User: I want to learn what makes a binder good against a thioesterase family protein from unclassified Salinibacterium. This sequence may be one domain of it: MDAYGHVNNVEILRLVEEARVRVLWRGDGSVHDVPTAVLDPGTGSTWTVVARLETEYLAQMPYLRQPIDIEVWFGAIGGASFDMSFELFSPAGLVPRVLFARASVTLVTVDAGDGRPTRIPRSYREAWADYTEEPVAFTRRSRG
The starting design is a nanobody (VHH), numbered sequentially along the chain rather than by an antibody scheme: EVQLVESGGGLVQAGGSLRLSCVASGIPISNLFLAWYRQPPGNERDWVATIDLLSGIYADSVKGRFTVSRDNAKNTLYLQMNSLEPEDTATYYCWDILNDIWGQGTLVTVSS

Structure prediction before any mutation:
């Protein structure tokens, strides 16, 4: 939180990370896993590492008591890498709906044991296919 | 669009050193996620090292002997190979993981 009572950039990145974990990783059983949560921290042989993170801050996020609404989807899915897009909105039901930030994360699948890059398993591709859309668009310049 | 060209291979005696280069074109190397692989004669490609933003991750067989680094000004990834062993004989490739692009490779032969 910054000196003016708003959510700072570090906290926004933490929210993106929490959303990413929820979408990709199976939980401990305390809540239902989403269909895309195919990575298993206990028994899985595949992990991810973040290769690139891009963010664009569009409006200051006030400190809110209601949870913000984060939309998450998959972008390009390559052989050993994939993109995820994020849009962080004001809490559901509040009017007007405000877009606070956009983020794009590029991840590489790696072996959990030694960290070598591995191909994305076919079952992961299948689980993610229905949740794939056009990636978030940023202000021009460093595309790619 | 993105091209990778390896160089610096050659014949070296066991215990010697070589530095391999992988020159990228078409995109700044700082925007790439890069790894070194090697293919011993008659075998499949095997992982050697991956470089992230600040450090390298190495296969156990090369840990402590090989070092990855990059020079953004020259758009070049390096593999410094020290204390070479005959088992290090292979064609060495760099791989742009994000774009799934391989170089053509550079041959390293370590004589016993």
């Amino acid at each position: 939180m910054d000196a003016y009572g708003h959510v700072n950039n570090v906290e926004i990145l933490r929210l993106v990370e929490e959303a990413r974990v929820r979408v990709l990783w199976r939980g401990d059983g305390s809540v239902h896993d989403v269909p895309t949560a195919v990575l298993d921290p206990g028994t899985g042989s595949t992990w991810t590492v973040v290769a690139r993170l891009e963010t664009e801050y569009l409006a200051q996020m006030p400190y809110l008591r209601q949870p913000i609404d984060i939309e998450v989807w998959f972008g390009a899915i390559g052989g050993a890498s994939f993109d995820m897009s994020f849009e962080l909105f004001s809490p559901a039901g509040l009017v007007p709906r405000v877009l606070f930030a956009r983020a794009s994360v590029t991840l590489v699948t790696v072996d959990a044991g030694d960290g070598r890059p591995t191909r994305i398993p076919r079952s992961y591709r299948e689980a993610w296919a229905d949740y794939t859309e056009e990636p978030v668009a940023f202000t021009r310049r460093s595309r790619g | 669009e993105v091209q990778l060209v390896e160089s610096g291979g050659g014949l070296v005696q066991a215990g010697g050193s070589l530095r391999l280069s992988c020159v990228a074109s078409g995109i700044p190397i700082s925007n790439l996620f890069l790894a070194w692989y090697r293919q011993p004669p008659g075998n499949e490609r095997d992982w050697v090292a991956t470089i992230d933003l600040l450090s390298g991750i190495y296969a156990d067989s090369v840990k402590g002997r090989f070092t990855v680094s990059r020079d953004n000004a020259k758009n070049t990834l390096y593999l410094q190979m020290n204390s070479l062993e005959p088992e290090d004989t292979a064609t060495y490739y760099c791989w742009d993981i994000l774009n799934d692009i391989w170089g053509q490779g550079t041959l390293v032969t370590v004589s016993s």
How does it sit?

Advisor: In the model, its third loop (CDR3) lies across a mostly nonpolar patch. Trp95 packs on target Ala80, Ile97 on target Val108 and Pro117, and Leu98 on target Ala51. Phe33, in CDR1, covers target Ala51 and Val108. At the edge, framework Asp46 forms a salt bridge with target Arg116, and Trp47 packs on target Asp114, Arg116 and Pro117. None of this, nor any effect we discuss, has been tested at the bench; structures and outcomes alike are computed predictions.

User: Round one pairs Asn31Phe with Ile97Thr. Asn31 only grazes target Arg52, while Ile97 packs on target Val108 and Pro117. Which describes the variant better, a stronger binder than the parent sequence or a weaker one?

Advisor: A weaker one, by a large predicted margin, so the parent sequence stays. The model no longer places the complex with confidence, so new contacts can't be read. Thr97 is smaller and more polar than Ile, which probably suits that greasy contact less well, but Phe31 may share the blame.

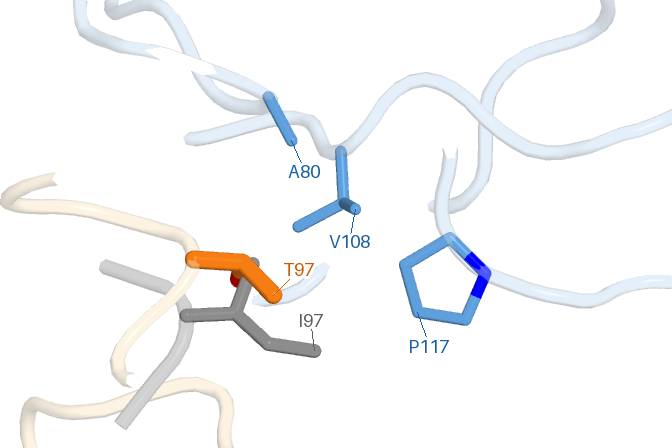
Ile97Thr near target Ala80, Val108 and Pro117, with the old side chain in gray, the new one in orange and the target's residues in blue. In every panel, a dashed line is a polar contact in that particular model; a bond that most other predictions lack is treated as absent in the text.

User: Round two combines Asn31Glu, Asp52Ile and Ile97Met. Asp52, in CDR2, has no steady target contact; the other two sit as before. Is this variant predicted to be the better binder?

Advisor: No, predicted comparable, and the parent sequence is kept. The binder shifts. Ile52 now packs on target Ala51, and Met97 packs on target Ala80 and Pro117 while its backbone hydrogen-bonds to target Gly79, Ala80 and Ser81. In exchange, Phe33 loses Val108, Trp47 loses Asp114 and Leu98 loses Ala51. Gains and losses may roughly cancel.

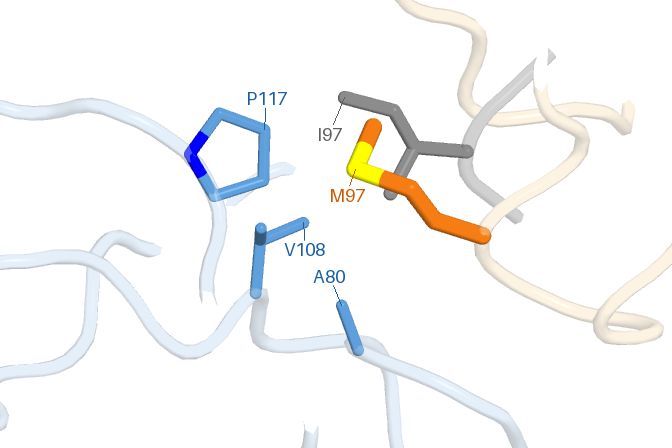
Ile97Met near target Ala80, Val108 and Pro117.

User: Round three is Phe33Arg, Ile57Phe and Ile97Met. Phe33 packs on target Ala51 and Val108, Ile97 on Val108 and Pro117, and Ile57, in CDR2, just brushes target Asp114. Does this do anything to binding at all?

Advisor: Yes, it is predicted to weaken it greatly, and the parent sequence stands. The pose is too uncertain to list contacts. A likely factor is Arg33, which brings a charge to a nonpolar surface, though the three mutations can't be separated.

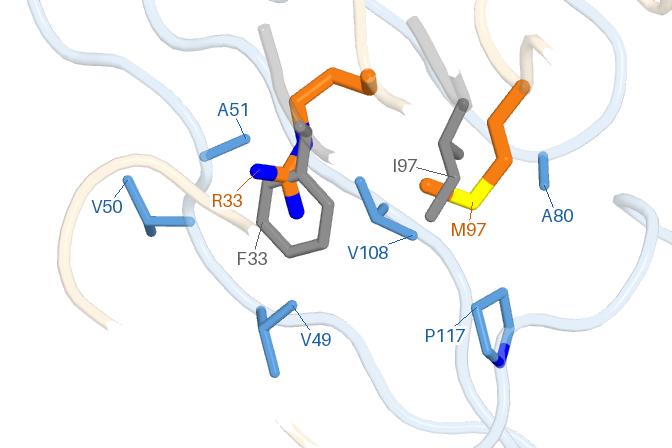
Ile97Met and Phe33Arg near target Val49, Val50, Ala51, Ala80, Val108 and Pro117.

User: Round four changes Ile57Tyr, Trp95Met and Ile97Trp. Trp95 packs on target Ala80, and Ile57 and Ile97 touch what they did before. Stronger or weaker?

Advisor: Weaker, again by a large predicted margin; nothing is carried forward. The model gives no reliable placement. Trp97 is much bulkier than Ile and may not fit the same space, while Met95 gives up an aromatic surface. Which matters more is unknown.

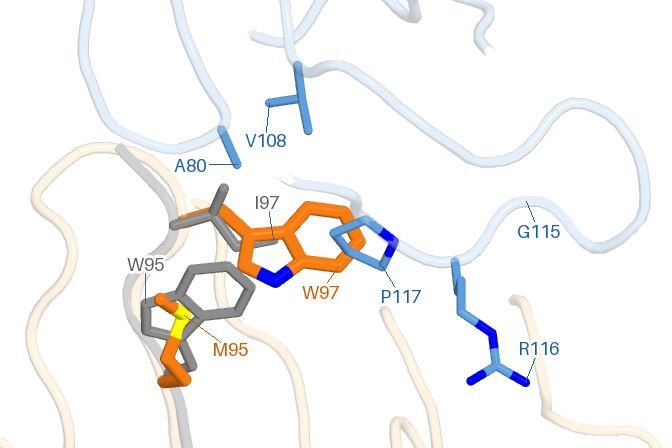
Ile97Trp and Trp95Met, laid onto the earlier design's pose, near target Ala80, Val108, Gly115, Arg116 and Pro117.

User: Round five tries Phe33Ala with Ile97Met, at the two positions that share target Val108. Is it predicted to be better?

Advisor: No, predicted far worse, so the parent sequence is unchanged. The variant's contacts can't be trusted. Ala33 is much smaller than Phe and probably leaves part of the nonpolar patch uncovered, with nothing else in this variant to fill it.

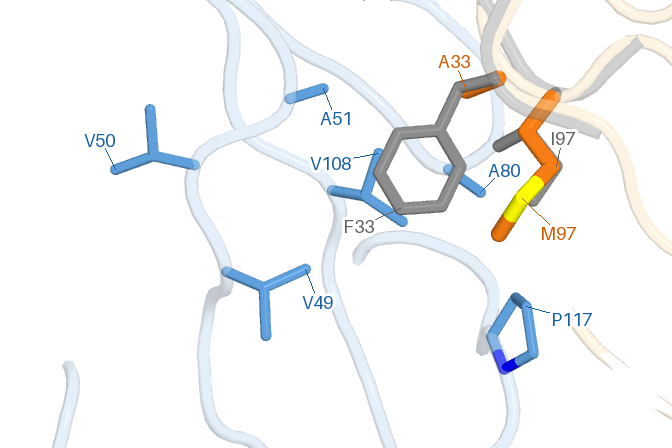
Ile97Met and Phe33Ala, laid onto the earlier design's pose, near target Val49, Val50, Ala51, Ala80, Val108 and Pro117.

User: Round six is Phe33Leu and Leu98Lys. Both old residues pack on target Ala51, and Phe33 also on Val108. Does that affect binding?

Advisor: Yes, the prediction is a large weakening, and the parent sequence remains. There is again no dependable pose. Lys98 puts a positive charge where a greasy side chain had been, a plausible cause, but Leu33 changes at the same time.

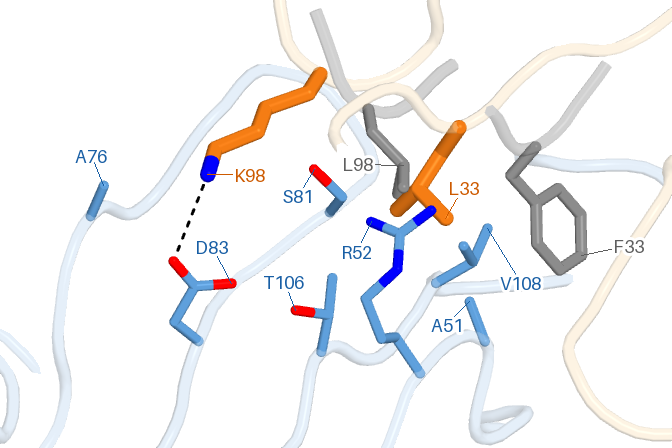
Leu98Lys and Phe33Leu near target Ala51, Arg52, Ala76, Ser81, Asp83, Thr106 and Val108.

User: Round seven joins Asn31Glu to Gly56Thr. Asn31 grazes target Arg52, and Gly56 has no steady contact. Stronger or weaker?

Advisor: Stronger, by a plain predicted margin, so both mutations enter the parent sequence. Glu31 now hydrogen-bonds to target Arg52 through its backbone, and Ile57 packs on target Gly115. Thr56 itself touches nothing steadily. An acidic residue near an arginine is a sensible match in charge, though no salt bridge appears and the two mutations aren't separated.

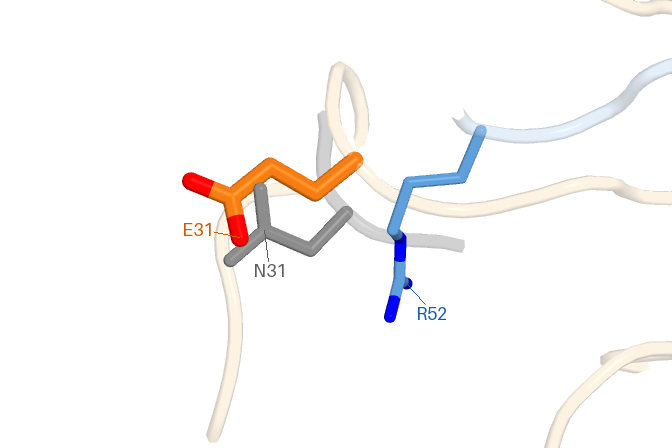
Asn31Glu near target Arg52.

User: On that parent, round eight makes Asp52Ile, Ile57Leu and Ile97Met. Asp52 is still without a contact, Ile57 packs on target Gly115, and Ile97 on Val108 and Pro117. Is it the better binder?

Advisor: No, predicted worse, and the parent sequence is retained. The pose moves. Ile52 packs on target Ala51 and Val108, Leu57 keeps Gly115, and Met97 packs on Ala80 and Pro117. But Glu31 loses its hydrogen bond to Arg52, Phe33 loses Val49 and Trp47 loses Asp114. Those losses may outweigh the gains.

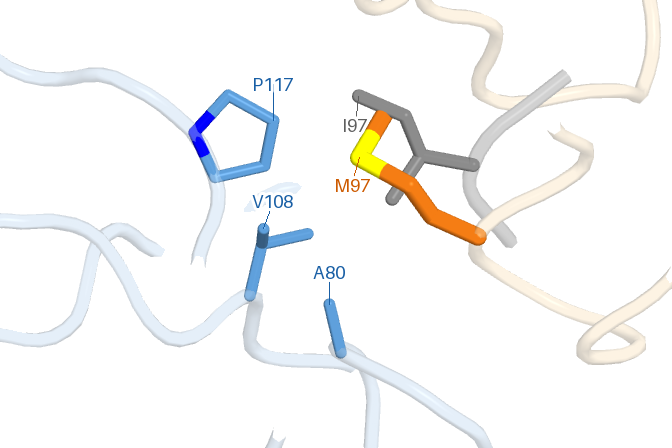
Ile97Met near target Ala80, Val108 and Pro117.

User: Round nine is Leu32Thr, Phe33Ala and Asp52Ile. Phe33 now packs on target Val49, Ala51 and Val108; Leu32 and Asp52 have no steady contact. Does it do anything?

Advisor: Yes, it is predicted to strengthen binding greatly, and all three mutations are carried forward. Ala33 only grazes Ala51 and Val108, but Ile52 packs on Val49, Ala51 and Val108, the surface Phe33 had covered. Leu53 also packs on Ala51. It looks as though a nonpolar residue at 52 can stand in for the lost Phe, though only the trio was tested.

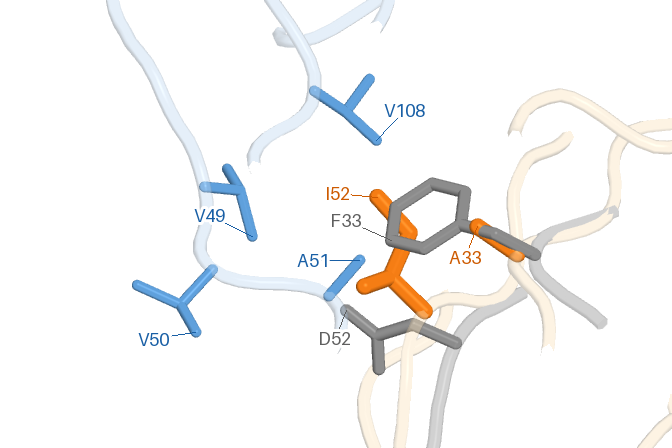
Phe33Ala and Asp52Ile near target Val49, Val50, Ala51 and Val108.

User: Round ten has Pro28Tyr, Leu53Trp and Ile97Leu. Pro28 touches nothing steadily, Leu53 packs on target Ala51, and Ile97 on Val108 and Pro117. Stronger or weaker?

Advisor: Weaker, and by a lot in the prediction; the parent sequence holds. Yet Trp53 packs on Ala51 and Thr106, and Leu97 keeps its old contacts, adds Ala80 and gains backbone hydrogen bonds with Gly79 and Ala80. Glu31 loses its bond to Arg52, Ile52 loses Val49 and Ile57 loses Gly115. The contacts alone don't explain so large a drop.

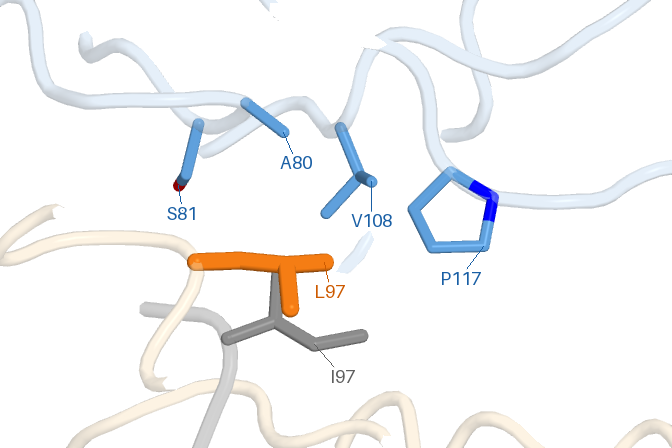
Ile97Leu near target Ala80, Ser81, Val108 and Pro117.

User: Round eleven is Ile97Lys with Leu98Tyr. Ile97 packs on target Val108 and Pro117, Leu98 on Ala51 and Thr106. Is it predicted to be better?

Advisor: No, predicted far worse, so neither mutation is kept. The complex loses its confident placement. Lys97 sets a charge against a nonpolar surface, which probably hurts, but Tyr98 can't be ruled out as a cause.

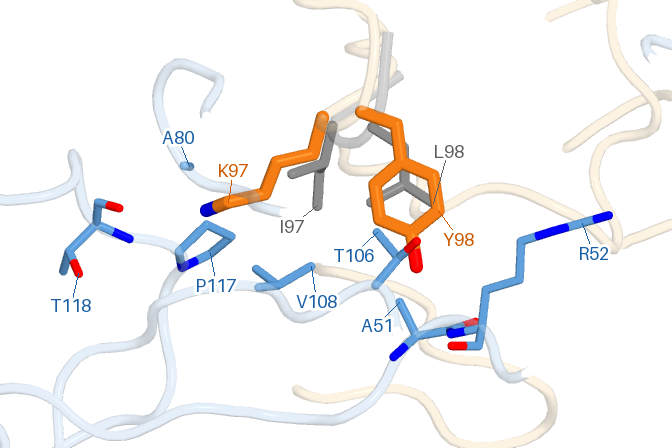
Leu98Tyr and Ile97Lys, laid onto the earlier design's pose, near target Ala51, Arg52, Ala80, Thr106, Val108, Pro117 and Thr118.

User: Round twelve pairs Ser55Gly with Ile97Met. Ser55 has no steady contact, and Ile97 is as before. Any effect?

Advisor: Yes, a plain predicted strengthening, and both become part of the parent sequence. Met97 packs on target Ala80, Val108 and Pro117, with backbone hydrogen bonds to Gly79, Ala80 and Ser81. Leu53 gains a backbone bond with Val50, and Trp95 packs on Gly79. Glu31 loses its bond to Arg52, and Ile52 keeps only Val49. Met's long nonpolar side chain suits this surface, but Gly55 may matter too.

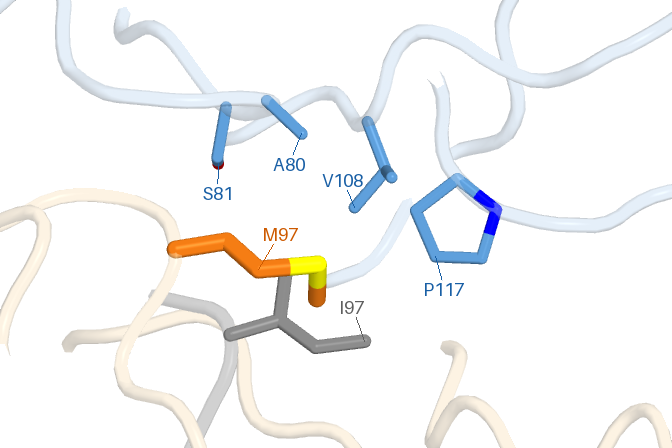
Ile97Met near target Ala80, Ser81, Val108 and Pro117.

User: Round thirteen is Leu98Val and Asp100Tyr. Leu98 now packs on target Ala76, Ser81, Phe82, Asp83 and Thr106; Asp100 packs on Gly79 and has a salt bridge with Arg119. Stronger or weaker?

Advisor: Weaker, with a large predicted loss; the parent sequence stays. Val98 barely reaches Ser81 and Thr106, Tyr100 only grazes Gly78 and Gly79, and Trp95 loses Gly79, Ala80 and Arg119. The smaller Val and the missing acid both plausibly cost something.

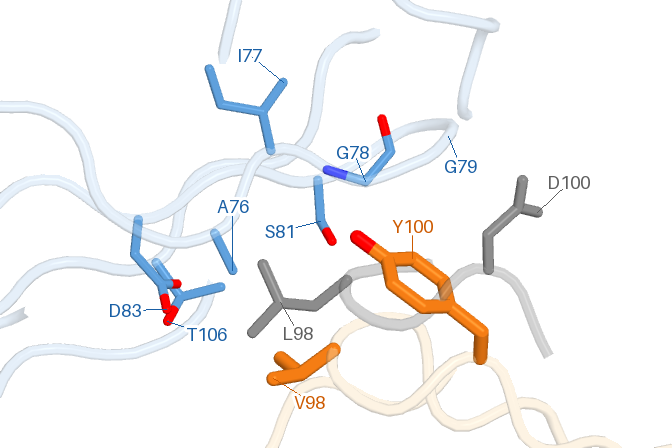
Leu98Val and Asp100Tyr near target Ala76, Ile77, Gly78, Gly79, Ser81, Asp83 and Thr106.

User: Round fourteen combines Ala33Lys, Ile52Val and Leu98Tyr. Ala33 grazes target Ala51, Ser81, Thr106 and Val108, Ile52 packs on Val49, and Leu98 sits as in the last round's parent. Is this the better binder?

Advisor: No, predicted far worse, and it is set aside. Lys33 packs on Ala51, Arg52, Ser81 and Thr106, but its charge lies close to the like charge of Arg52, a probable penalty. Val52 keeps Val49. Tyr98 holds Ala76 and Ser81 but loses Phe82, Asp83 and Thr106.

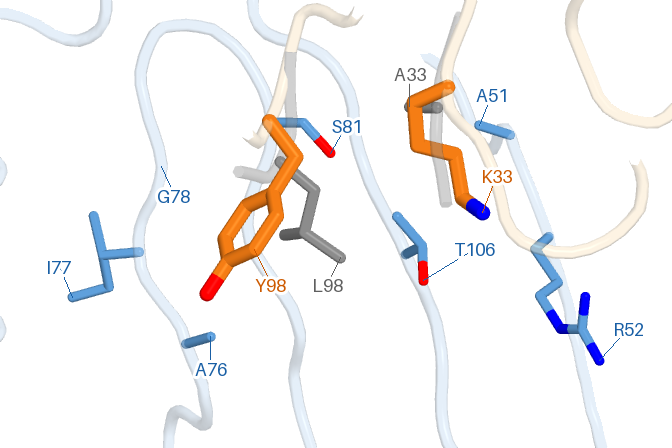
Leu98Tyr and Ala33Lys near target Ala51, Arg52, Ala76, Ile77, Gly78, Ser81 and Thr106.

User: Round fifteen is Thr50Arg and Asp100Pro. Thr50 packs on target Pro117, and Asp100 has its Gly79 contact and Arg119 salt bridge. Does it change binding?

Advisor: Yes, it is predicted to weaken it greatly, so the parent sequence is unchanged. No trustworthy pose emerges. Pro100 has no charge to pair with Arg119, a likely part of the loss, with Arg50's share unknown.

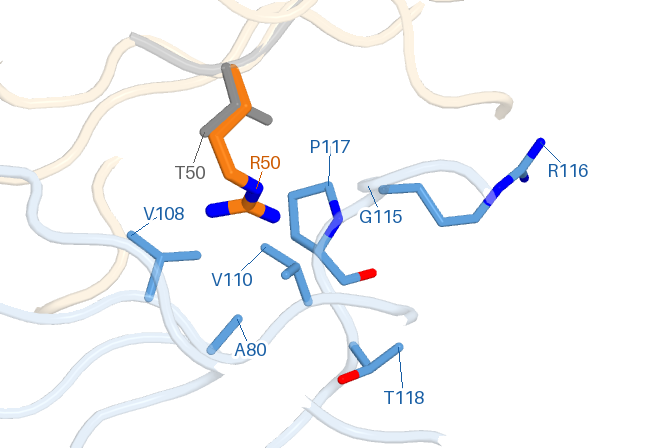
Thr50Arg near target Ala80, Val108, Val110, Gly115, Arg116, Pro117 and Thr118.

User: So which design comes out on top, and what does this target want?

Advisor: The round twelve variant is the best overall, predicted far better than the start. It carries Asn31Glu, Leu32Thr, Phe33Ala, Asp52Ile, Ser55Gly, Gly56Thr and Ile97Met: EVQLVESGGGLVQAGGSLRLSCVASGIPISETALAWYRQPPGNERDWVATIILLGTIYADSVKGRFTVSRDNAKNTLYLQMNSLEPEDTATYYCWDMLNDIWGQGTLVTVSS

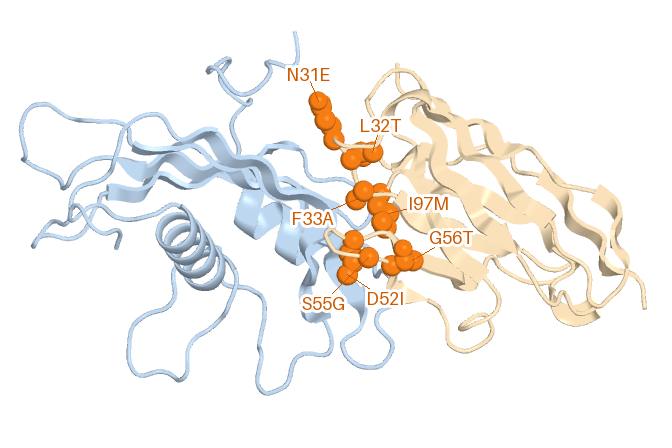
The whole final complex, with the target in pale blue, the binder in pale orange and the side chains that differ from the start as orange spheres.

Advisor: The predictions favor a nonpolar core with charges paired at its rim. CDR3 carries most of it. Position 97 wants a nonpolar side chain, and Met did best, though its gain came with Gly55 and it did not help in every setting; Thr, Lys, Trp and Leu all sat in losing combinations. Position 98 favors Leu, since every variant with Lys, Tyr or Val there fell far behind. Trp95 covers target Gly79, Ala80 and Arg119, and Asp100 pairs with Arg119, so both look worth keeping.

In CDR2, Ile52 lies against target Val49 and seems to work best with a small Ala at 33; Ala33 without it fared badly. Thr50 packs on target Pro117, and Leu53 bonds through its backbone to target Val50 and Ala51. In the framework, Tyr37, Asp46 and Trp47 hold target Pro117 and Arg116 and were never varied. What to avoid is positive charge at 33, 97 or 98, and trusting added contacts alone: round ten gained several and still lost. Most mutations came in groups, so these are leanings, not proofs.